# Design review: a minibinder against ribosome-binding factor A

The target is ribosome-binding factor A, a bacterial protein that helps the small ribosomal subunit mature. The binder is a 63-residue minibinder.

Target sequence: MNLLYSKQPTQRQLVIASSIQQVVSKAFVTQEIYHPNLEDTMMVFPFVKITADLKIATIYVDCLNKDKVKGVLEILKSLTVEIRKLIANKLKLKYTPEIRFVEDTITQKQSNLLRLIDNIS

Starting design: QNYVEKYINKLYREFRKAKRKSKKAGRLAKRFAKKIIRLLRRNGIISKRRARRALRKIERIAQ

Here is the predicted structure of the unmutated complex.
């Protein structure tokens, strides 16, 4: 479900967002991108949203320890140039979108809602 | 492969640590650990079979 979009996203938006999610997730798991201050965190990238004009990708971040989320976001912001270069190299896009990192509070709301829907059926 | 397995082993350690701390921390960490494994599979980083094995181990740790 694409509850993070105000309009129905195009297939191209969905494919590019999914590809960014895969590249970024793999990069941190395999240490293609490394930062020593992320070693004490467990983080994931549950979702990526991209604008209809494909210019801005928002990468959602969740952490096991919620108290660390703000620190993690600052570290990810400091890595933005490196992460954007990786995305450009892996996806071979004509134009690589600008990227932002935000805390994922939306996936938890979606998960709770889906459990409520299942219980009604 | 080596880094992926190190990452999953770190996940198990963090889950065990949370479980020792409290029942609430353990339940939250279990949910988060399963979320990580499912995302690794969805993103093609691990196979379906490897994900099932990891999910079974998370359940064993939770007992």
């Amino acid at each position: 479900m694409n509850l993070l979009y105000s309009k129905q996203p195009t297939q191209r938006q969905l494919v590019i967002a999914s590809s960014i999610q895969q590249v970024v997730s793999k990069a941190f798991v395999t240490q293609e991108i490394y930062h020593p201050n992320l070693e004490d965190t467990m983080m994931v990238f549950p979702f990526v949203k991209i604008t209809a004009d494909l210019k801005i990708a928002t990468i959602y971040v969740d952490c096991l320890n919620k108290d660390k989320v703000k620190g993690v976001l600052e570290i990810l912001k400091s890595l933005t140039v490196e992460i954007r270069k990786l995305i450009a190299n892996k996806l071979k896009l004509k134009y690589t979108p600008e990227i932002r990192f935000v805390e994922d509070t939306i996936t938890q709301k979606q998960s709770n809602l889906l459990r409520l829907i299942d219980n009604i059926s | 492969q080596n880094y992926v397995e190190k990452y999953i082993n770190k996940l198990y350690r963090e889950f065990r640590k949370a479980k020792r701390k409290s029942k609430k921390a353990g339940r939250l960490a279990k949910r988060f650990a399963k979320k990580i494994i499912r995302l690794l599979r969805r993103n093609g980083i691990i196979s379906k079979r490897r994900a099932r094995r990891a999910l079974r181990k998370i359940e064993r740790i939770a007992q």

Nothing here was tested at the bench: the structures, and every effect on binding, are a model's predictions.

In the modelled complex, the starting design laid two helices against the target. Helix 1 supplied V4, Y7, K10, L11 and E14, which gathered around target residues V29 and M42. Y7 and K10 also hydrogen-bonded to the target's backbone, Y7 at M43 and K10 at E39 and T41. Helix 2 supplied F32, K35, I36 and L39, which covered a greasy stretch of the target made of M42, V44, P46 and L64. K35 also formed salt bridges with the target's D62 and D104. At the far end, N43 and I45 met the target's Q22, S25 and K26. One blemish was binder R31, which sat close to the target's R115, a like charge.

## 1. K35Y

The interaction between the target and the K35Y variant was predicted to suffer, so the starting design stayed the current lead. K35, on helix 2, had lain against P46 and paired with D62 and D104. Y35 kept P46 and added V44, but it carries no positive charge, and both salt bridges went. N43 also lost its hydrogen bond to S25. The likely reason is that an aromatic ring could not replace a positive charge beside two acids.

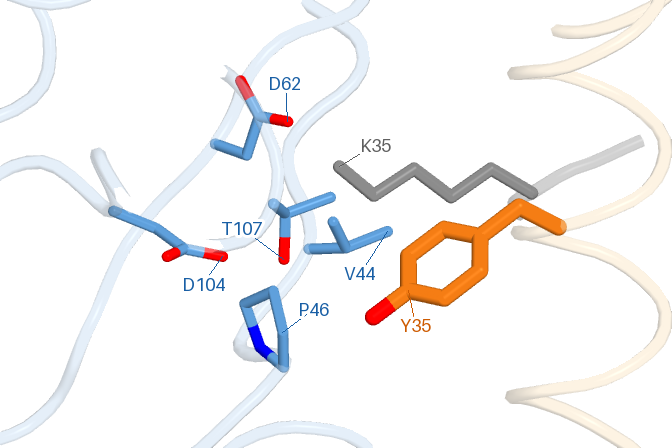
Close-up of K35Y, with the old side chain in gray, the new one in orange and target residues including V44, P46, D62 and D104 in blue. Dashes in these pictures mark polar contacts in a single prediction; the text counts only contacts that most of the models share.

## 2. V4M + F32P

Variant V4M + F32P had a lower predicted affinity for the target than the current lead, which was kept. On helix 1, V4 had touched V29, and M4 made only slight contact there. On helix 2, F32 had reached M42, V44, D62, C63 and L64, while P32 held only L64. Proline is small and tends to disrupt helices, so F32P probably did much of the harm, but the two mutations were never separated.

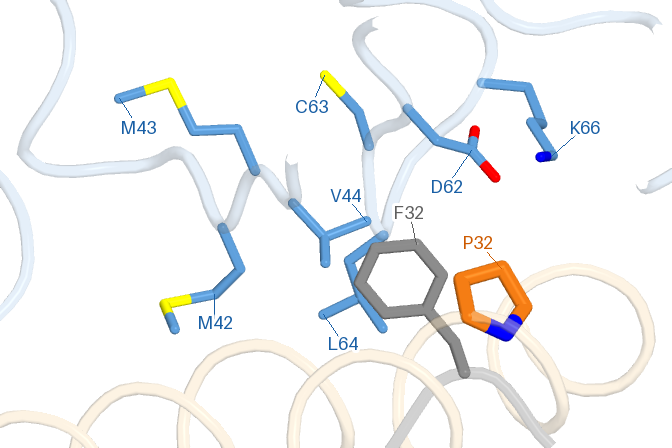
Close-up of F32P, with target residues including M42, V44, D62, C63 and L64.

## 3. L39T

In simulations of the complex, the L39T variant was predicted to bind less favorably than the current lead, which remained the starting design. L39, on helix 2, had rested on V44 and P46. T39 kept V44 but lost P46. Neighboring residues picked up a few contacts, yet L40 came away from V29 and K10 lost its hydrogen bond to the backbone of T41. Threonine is smaller and more polar than leucine, which probably suits this greasy spot less well.

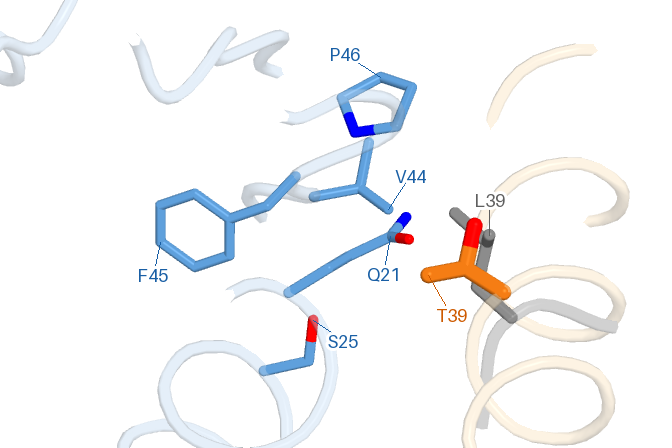
Close-up of L39T, with target residues including V44 and P46.

## 4. K10N + I36W

The interaction between the target and the K10N + I36W variant was predicted to suffer badly, and the mutant was dropped. On helix 1, K10 had hydrogen-bonded to the backbone of E39 and T41 and covered M42. The shorter N10 lost those bonds and only brushed D40 and M42. On helix 2, W36 kept I36's contacts with M42 and V44 and added V29 and a hydrogen bond to the backbone of M43. Since W36 gained contacts while N10 lost them, the loss of lysine's reach is the likelier culprit, though the pair was not split.

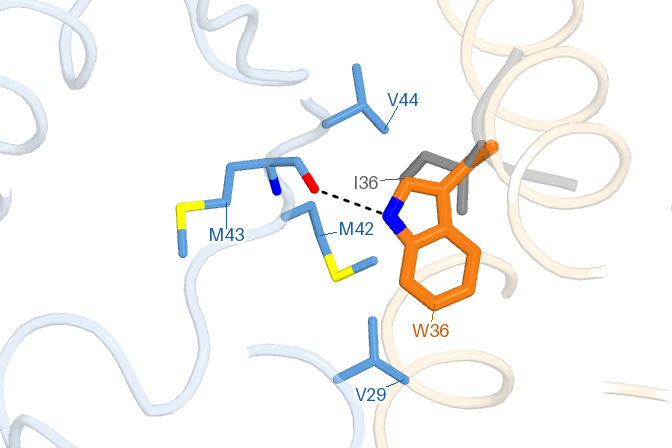
Close-up of I36W, with target residues V29, M42, M43 and V44.

## 5. F32D + N43H

Variant F32D + N43H had a lower predicted affinity for the target than the current lead, still the starting design. D32 gave up all of F32's contacts on helix 2. It gained a salt bridge with K66 but sat near D62, a like charge, and K35 lost its own salt bridge with D62. Farther along the helix, H43 kept Q22, added Q21 and made a backbone hydrogen bond to Q22, in place of N43's bond to S25. Putting an acid in a greasy, partly acidic pocket is the probable fault, though N43H may have contributed.

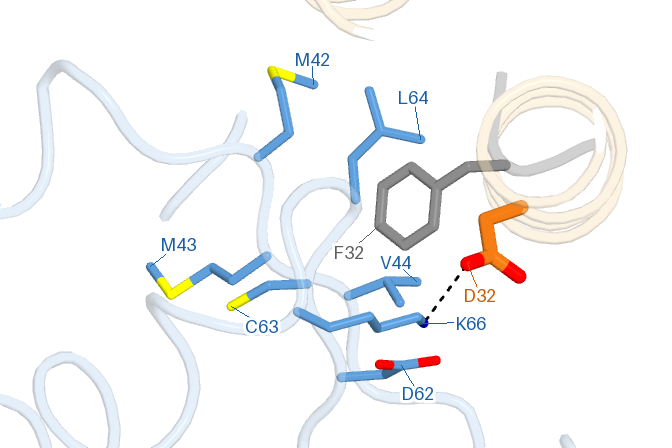
Close-up of F32D, with target residues including V44, D62, L64 and K66.

## 6. K35H

In simulations of the complex, the K35H variant was predicted to bind less favorably than the current lead, which did not change. H35 touched V44 but lost P46 and both salt bridges, with D62 and D104. L39 also lost P46, and N43 its hydrogen bond to S25. Histidine is shorter than lysine and mostly uncharged at neutral pH, so it was probably a poor partner for the two acids.

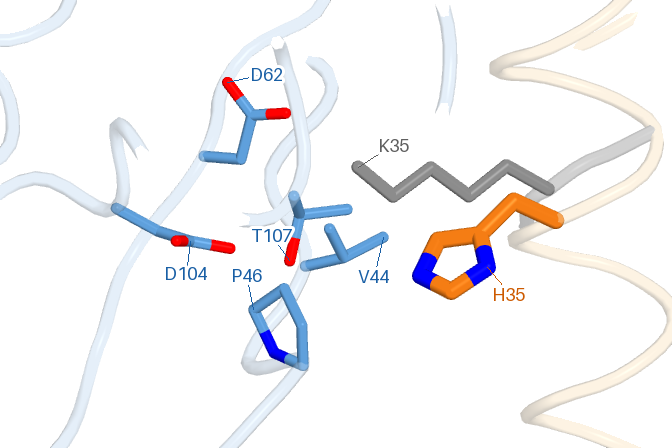
Close-up of K35H, with target residues including V44, P46, D62 and D104.

## 7. L39F

The interaction between the target and the L39F variant was predicted to suffer, and the mutant was not carried forward. F39 kept both of L39's contacts, V44 and P46. The losses were next door: K35 no longer touched P46, and N43 lost its hydrogen bond to S25. The larger phenylalanine may have crowded its neighbors, but the contacts explain this result only in part.

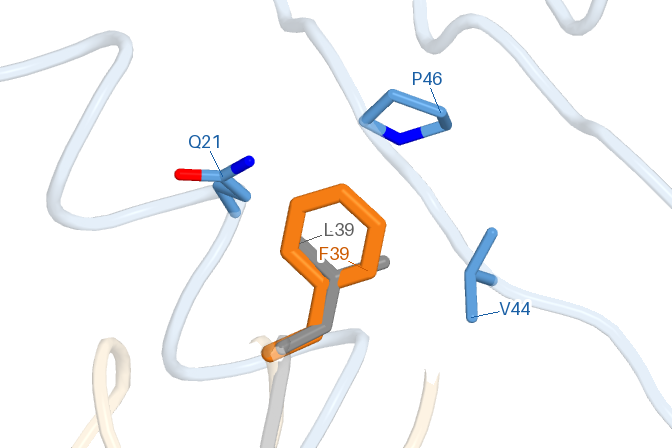
Close-up of L39F, with target residues Q21, V44 and P46.

## 8. K35Y + L39I

Variant K35Y + L39I had a lower predicted affinity for the target than the current lead, so the starting design was kept. As in the single K35Y mutant, Y35 touched V44 and P46 but made no salt bridge. I39 lost V44 and P46 and only grazed Q21 and S25. The missing charge at position 35 probably accounts for part of the drop. What L39I added cannot be told from this pair.

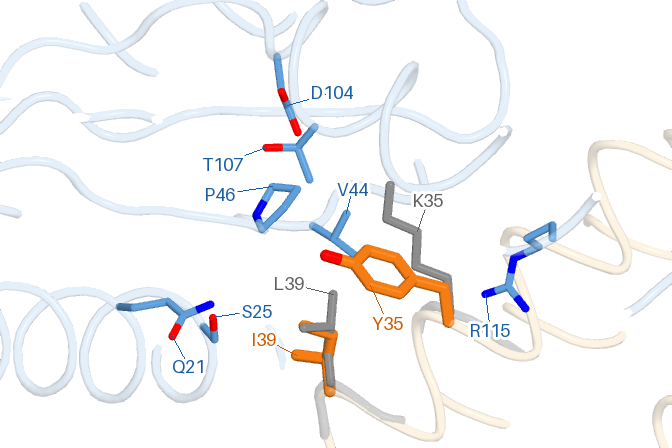
Close-up of K35Y + L39I, with target residues including S25, V44, P46 and D104.

## 9. A33Y

In simulations of the complex, the A33Y variant was predicted to bind more favorably than the current lead, and it became the new one. A33, on helix 2, had made no steady contact with the target. Y33 lay against M42 and L64, and N43 picked up Q21. There were costs: Y7 and K10 lost their hydrogen bonds to the backbone of M43 and T41, and E14 left M42. The large aromatic side chain presumably repaid them by covering greasy surface that alanine had left open.

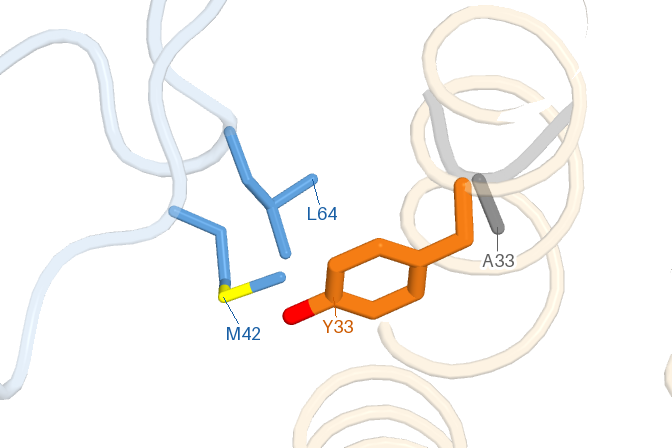
Close-up of A33Y, with target residues M42 and L64.

## 10. Y3K + K35R

The interaction between the target and the Y3K + K35R variant was predicted to benefit, and this mutant replaced A33Y as the current lead, keeping Y33. On helix 1, K3 still touched T30 but lost Y3's contact with Q31. On helix 2, R35 held the salt bridge with D62 but left P46. V4, K10 and F32 each lost a contact as well, and E14 regained M42. The contacts do not account for the gain, and neither mutation can claim it alone. They do show that arginine, also positively charged, could keep the pairing with D62.

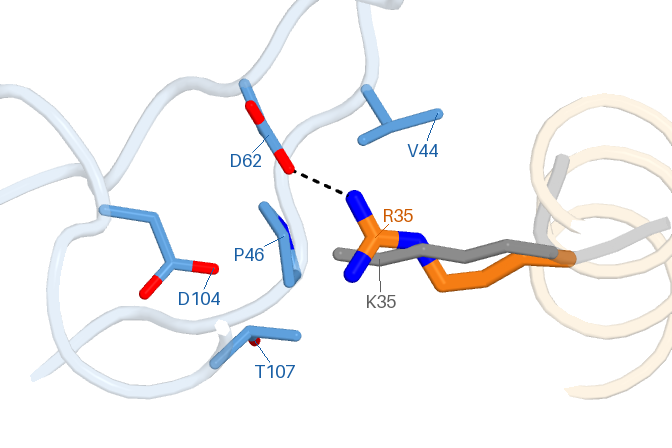
Close-up of K35R, with target residues including V44, P46, D62 and D104.

## 11. I36A

Variant I36A had a predicted affinity for the target similar to that of the current lead, which was kept. In this lead, I36 on helix 2 touched only V44, and the smaller A36 hardly reached it. K10 regained M42 and L40 regained V29, while E14 lost M42. Those shifts may have offset the lost bulk.

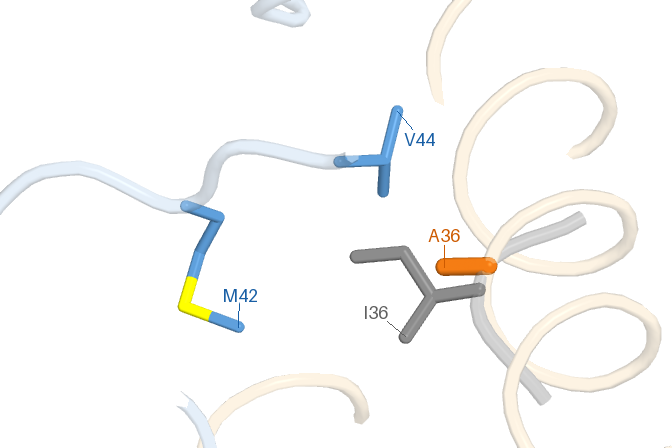
Close-up of I36A, with target residues M42 and V44.

## 12. I36A + R42L

In simulations of the complex, the I36A + R42L variant was predicted to bind about as favorably as the current lead, which again stayed. A36 behaved as it had alone. R42, on helix 2, had made no steady contact, and L42 only skimmed Q21. With so little contact before or after, position 42 probably matters little to the interface.

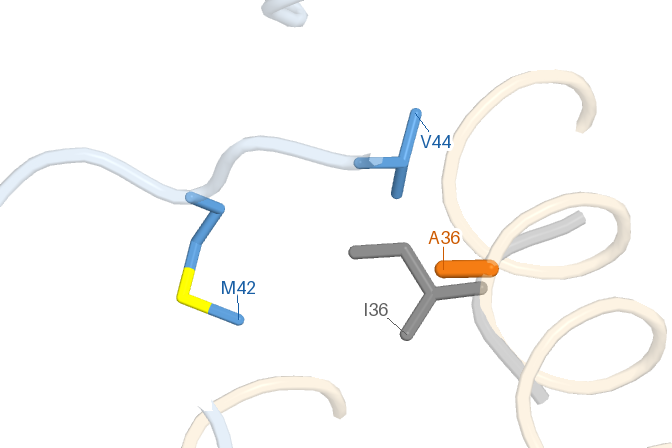
Close-up of I36A, with target residues M42 and V44, from the mutant that also carried R42L.

## 13. E14H + R42L

The interaction between the target and the E14H + R42L variant was predicted to be essentially unaffected, and the current lead was kept. On helix 1, E14 had touched M42, and H14 touched both M42 and D40. K10 and I36 also gained M42, while L42 made no steady contact. These additions brought no clear predicted benefit, and the contacts do not say why.

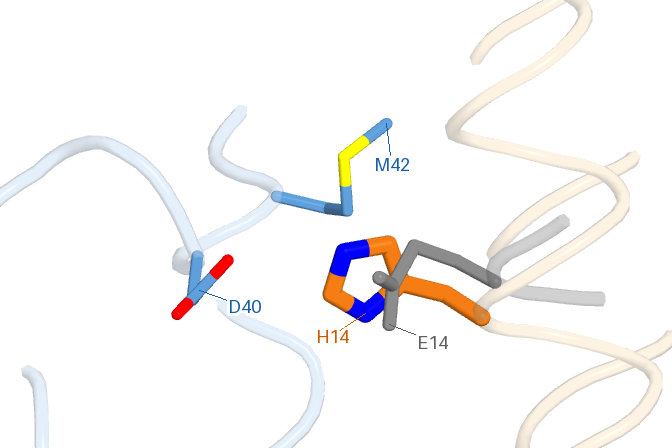
Close-up of E14H, with target residues D40 and M42.

## 14. Y7F + L39F

Variant Y7F + L39F had a lower predicted affinity for the target than the current lead, which was unchanged. On helix 1, F7 lost tyrosine's hydroxyl but kept V29 and M42. On helix 2, F39 kept V44, lost P46 and spread onto Q21, S25 and F45, while I36 lost V44 and N43 lost Q21. Phenylalanine's extra bulk at position 39 may again have disturbed its neighbors, but Y7F could share the blame.

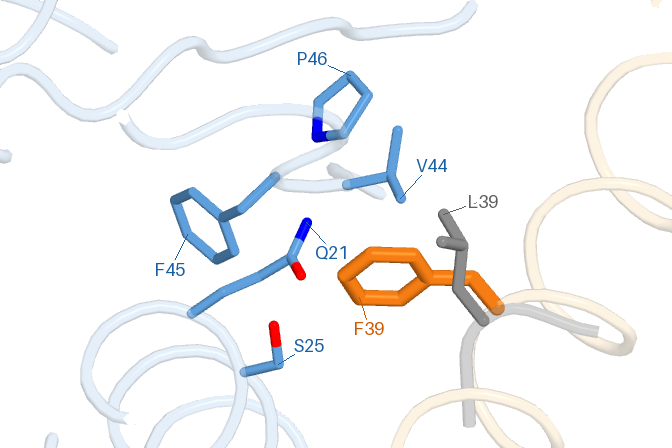
Close-up of L39F, with target residues including Q21, S25, V44 and P46.

## 15. E14H

In simulations of the complex, the E14H variant was predicted to bind about as favorably as the current lead, and it was not adopted. Alone, H14 made the same contacts as before, with D40 and M42, and K10 and I36 again reached M42. This position probably lies where the interface tolerates a change of side chain.

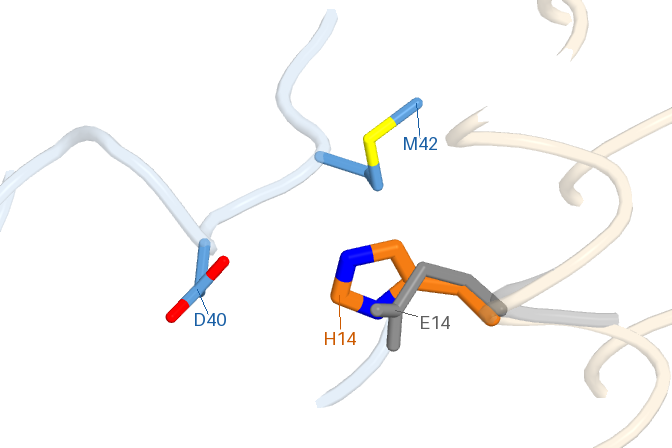
Close-up of E14H, with target residues D40 and M42.

## 16. Q1S + R42L

The interaction between the target and the Q1S + R42L variant was predicted to be much the same as before, so the current lead stood. Q1, in the loop before helix 1, and R42 had no steady contact with the target, and neither did S1 or L42. That is probably why little changed.

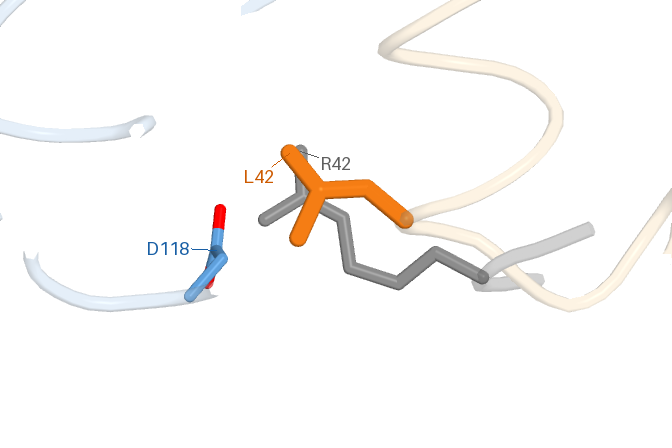
Close-up of R42L, with target residue D118.

## The final design

The best design was the Y3K + K35R mutant built on A33Y. It differs from the start at three positions, and its binding was predicted to be far better.

Final design: QNKVEKYINKLYREFRKAKRKSKKAGRLAKRFYKRIIRLLRRNGIISKRRARRALRKIERIAQ

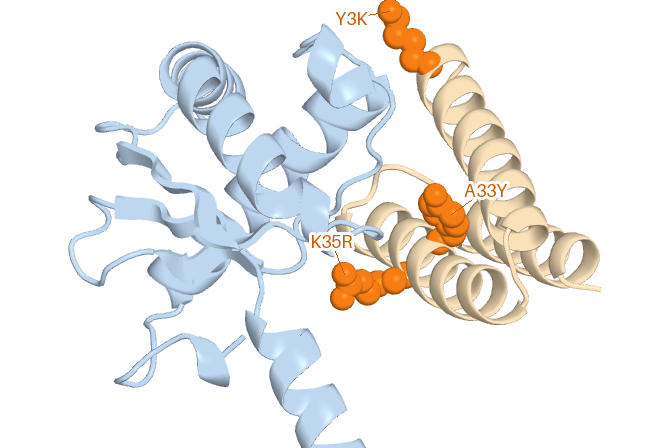
The whole final complex, with the target in pale blue, the binder in pale orange and the side chains that differ from the start as orange spheres.

## What this target wants from a binder

The predictions favor a greasy helix face against M42, V44, P46 and L64, with a positive charge beside D62. Position 35 should stay positive: arginine was accepted alongside Y3K, while tyrosine and histidine each lost the salt bridge and fared worse. Position 39 favors leucine, since threonine and phenylalanine each did worse alone. Isoleucine was tried only beside K35Y, so it remains unsettled. Position 33 favors a large aromatic such as tyrosine.

Position 32 seems to need phenylalanine. Proline and aspartate both came with lower predicted affinity, though each had a companion mutation. K10 also looks worth keeping for its hydrogen bond to the target's backbone, on the evidence of one double mutant. Positions 14 and 36 tolerated histidine and alanine respectively, and position 42 tolerated leucine, so they offer room for other needs. Above all, the predictions advise against removing the positive charge near D62, or placing polar or acidic side chains against the greasy surface.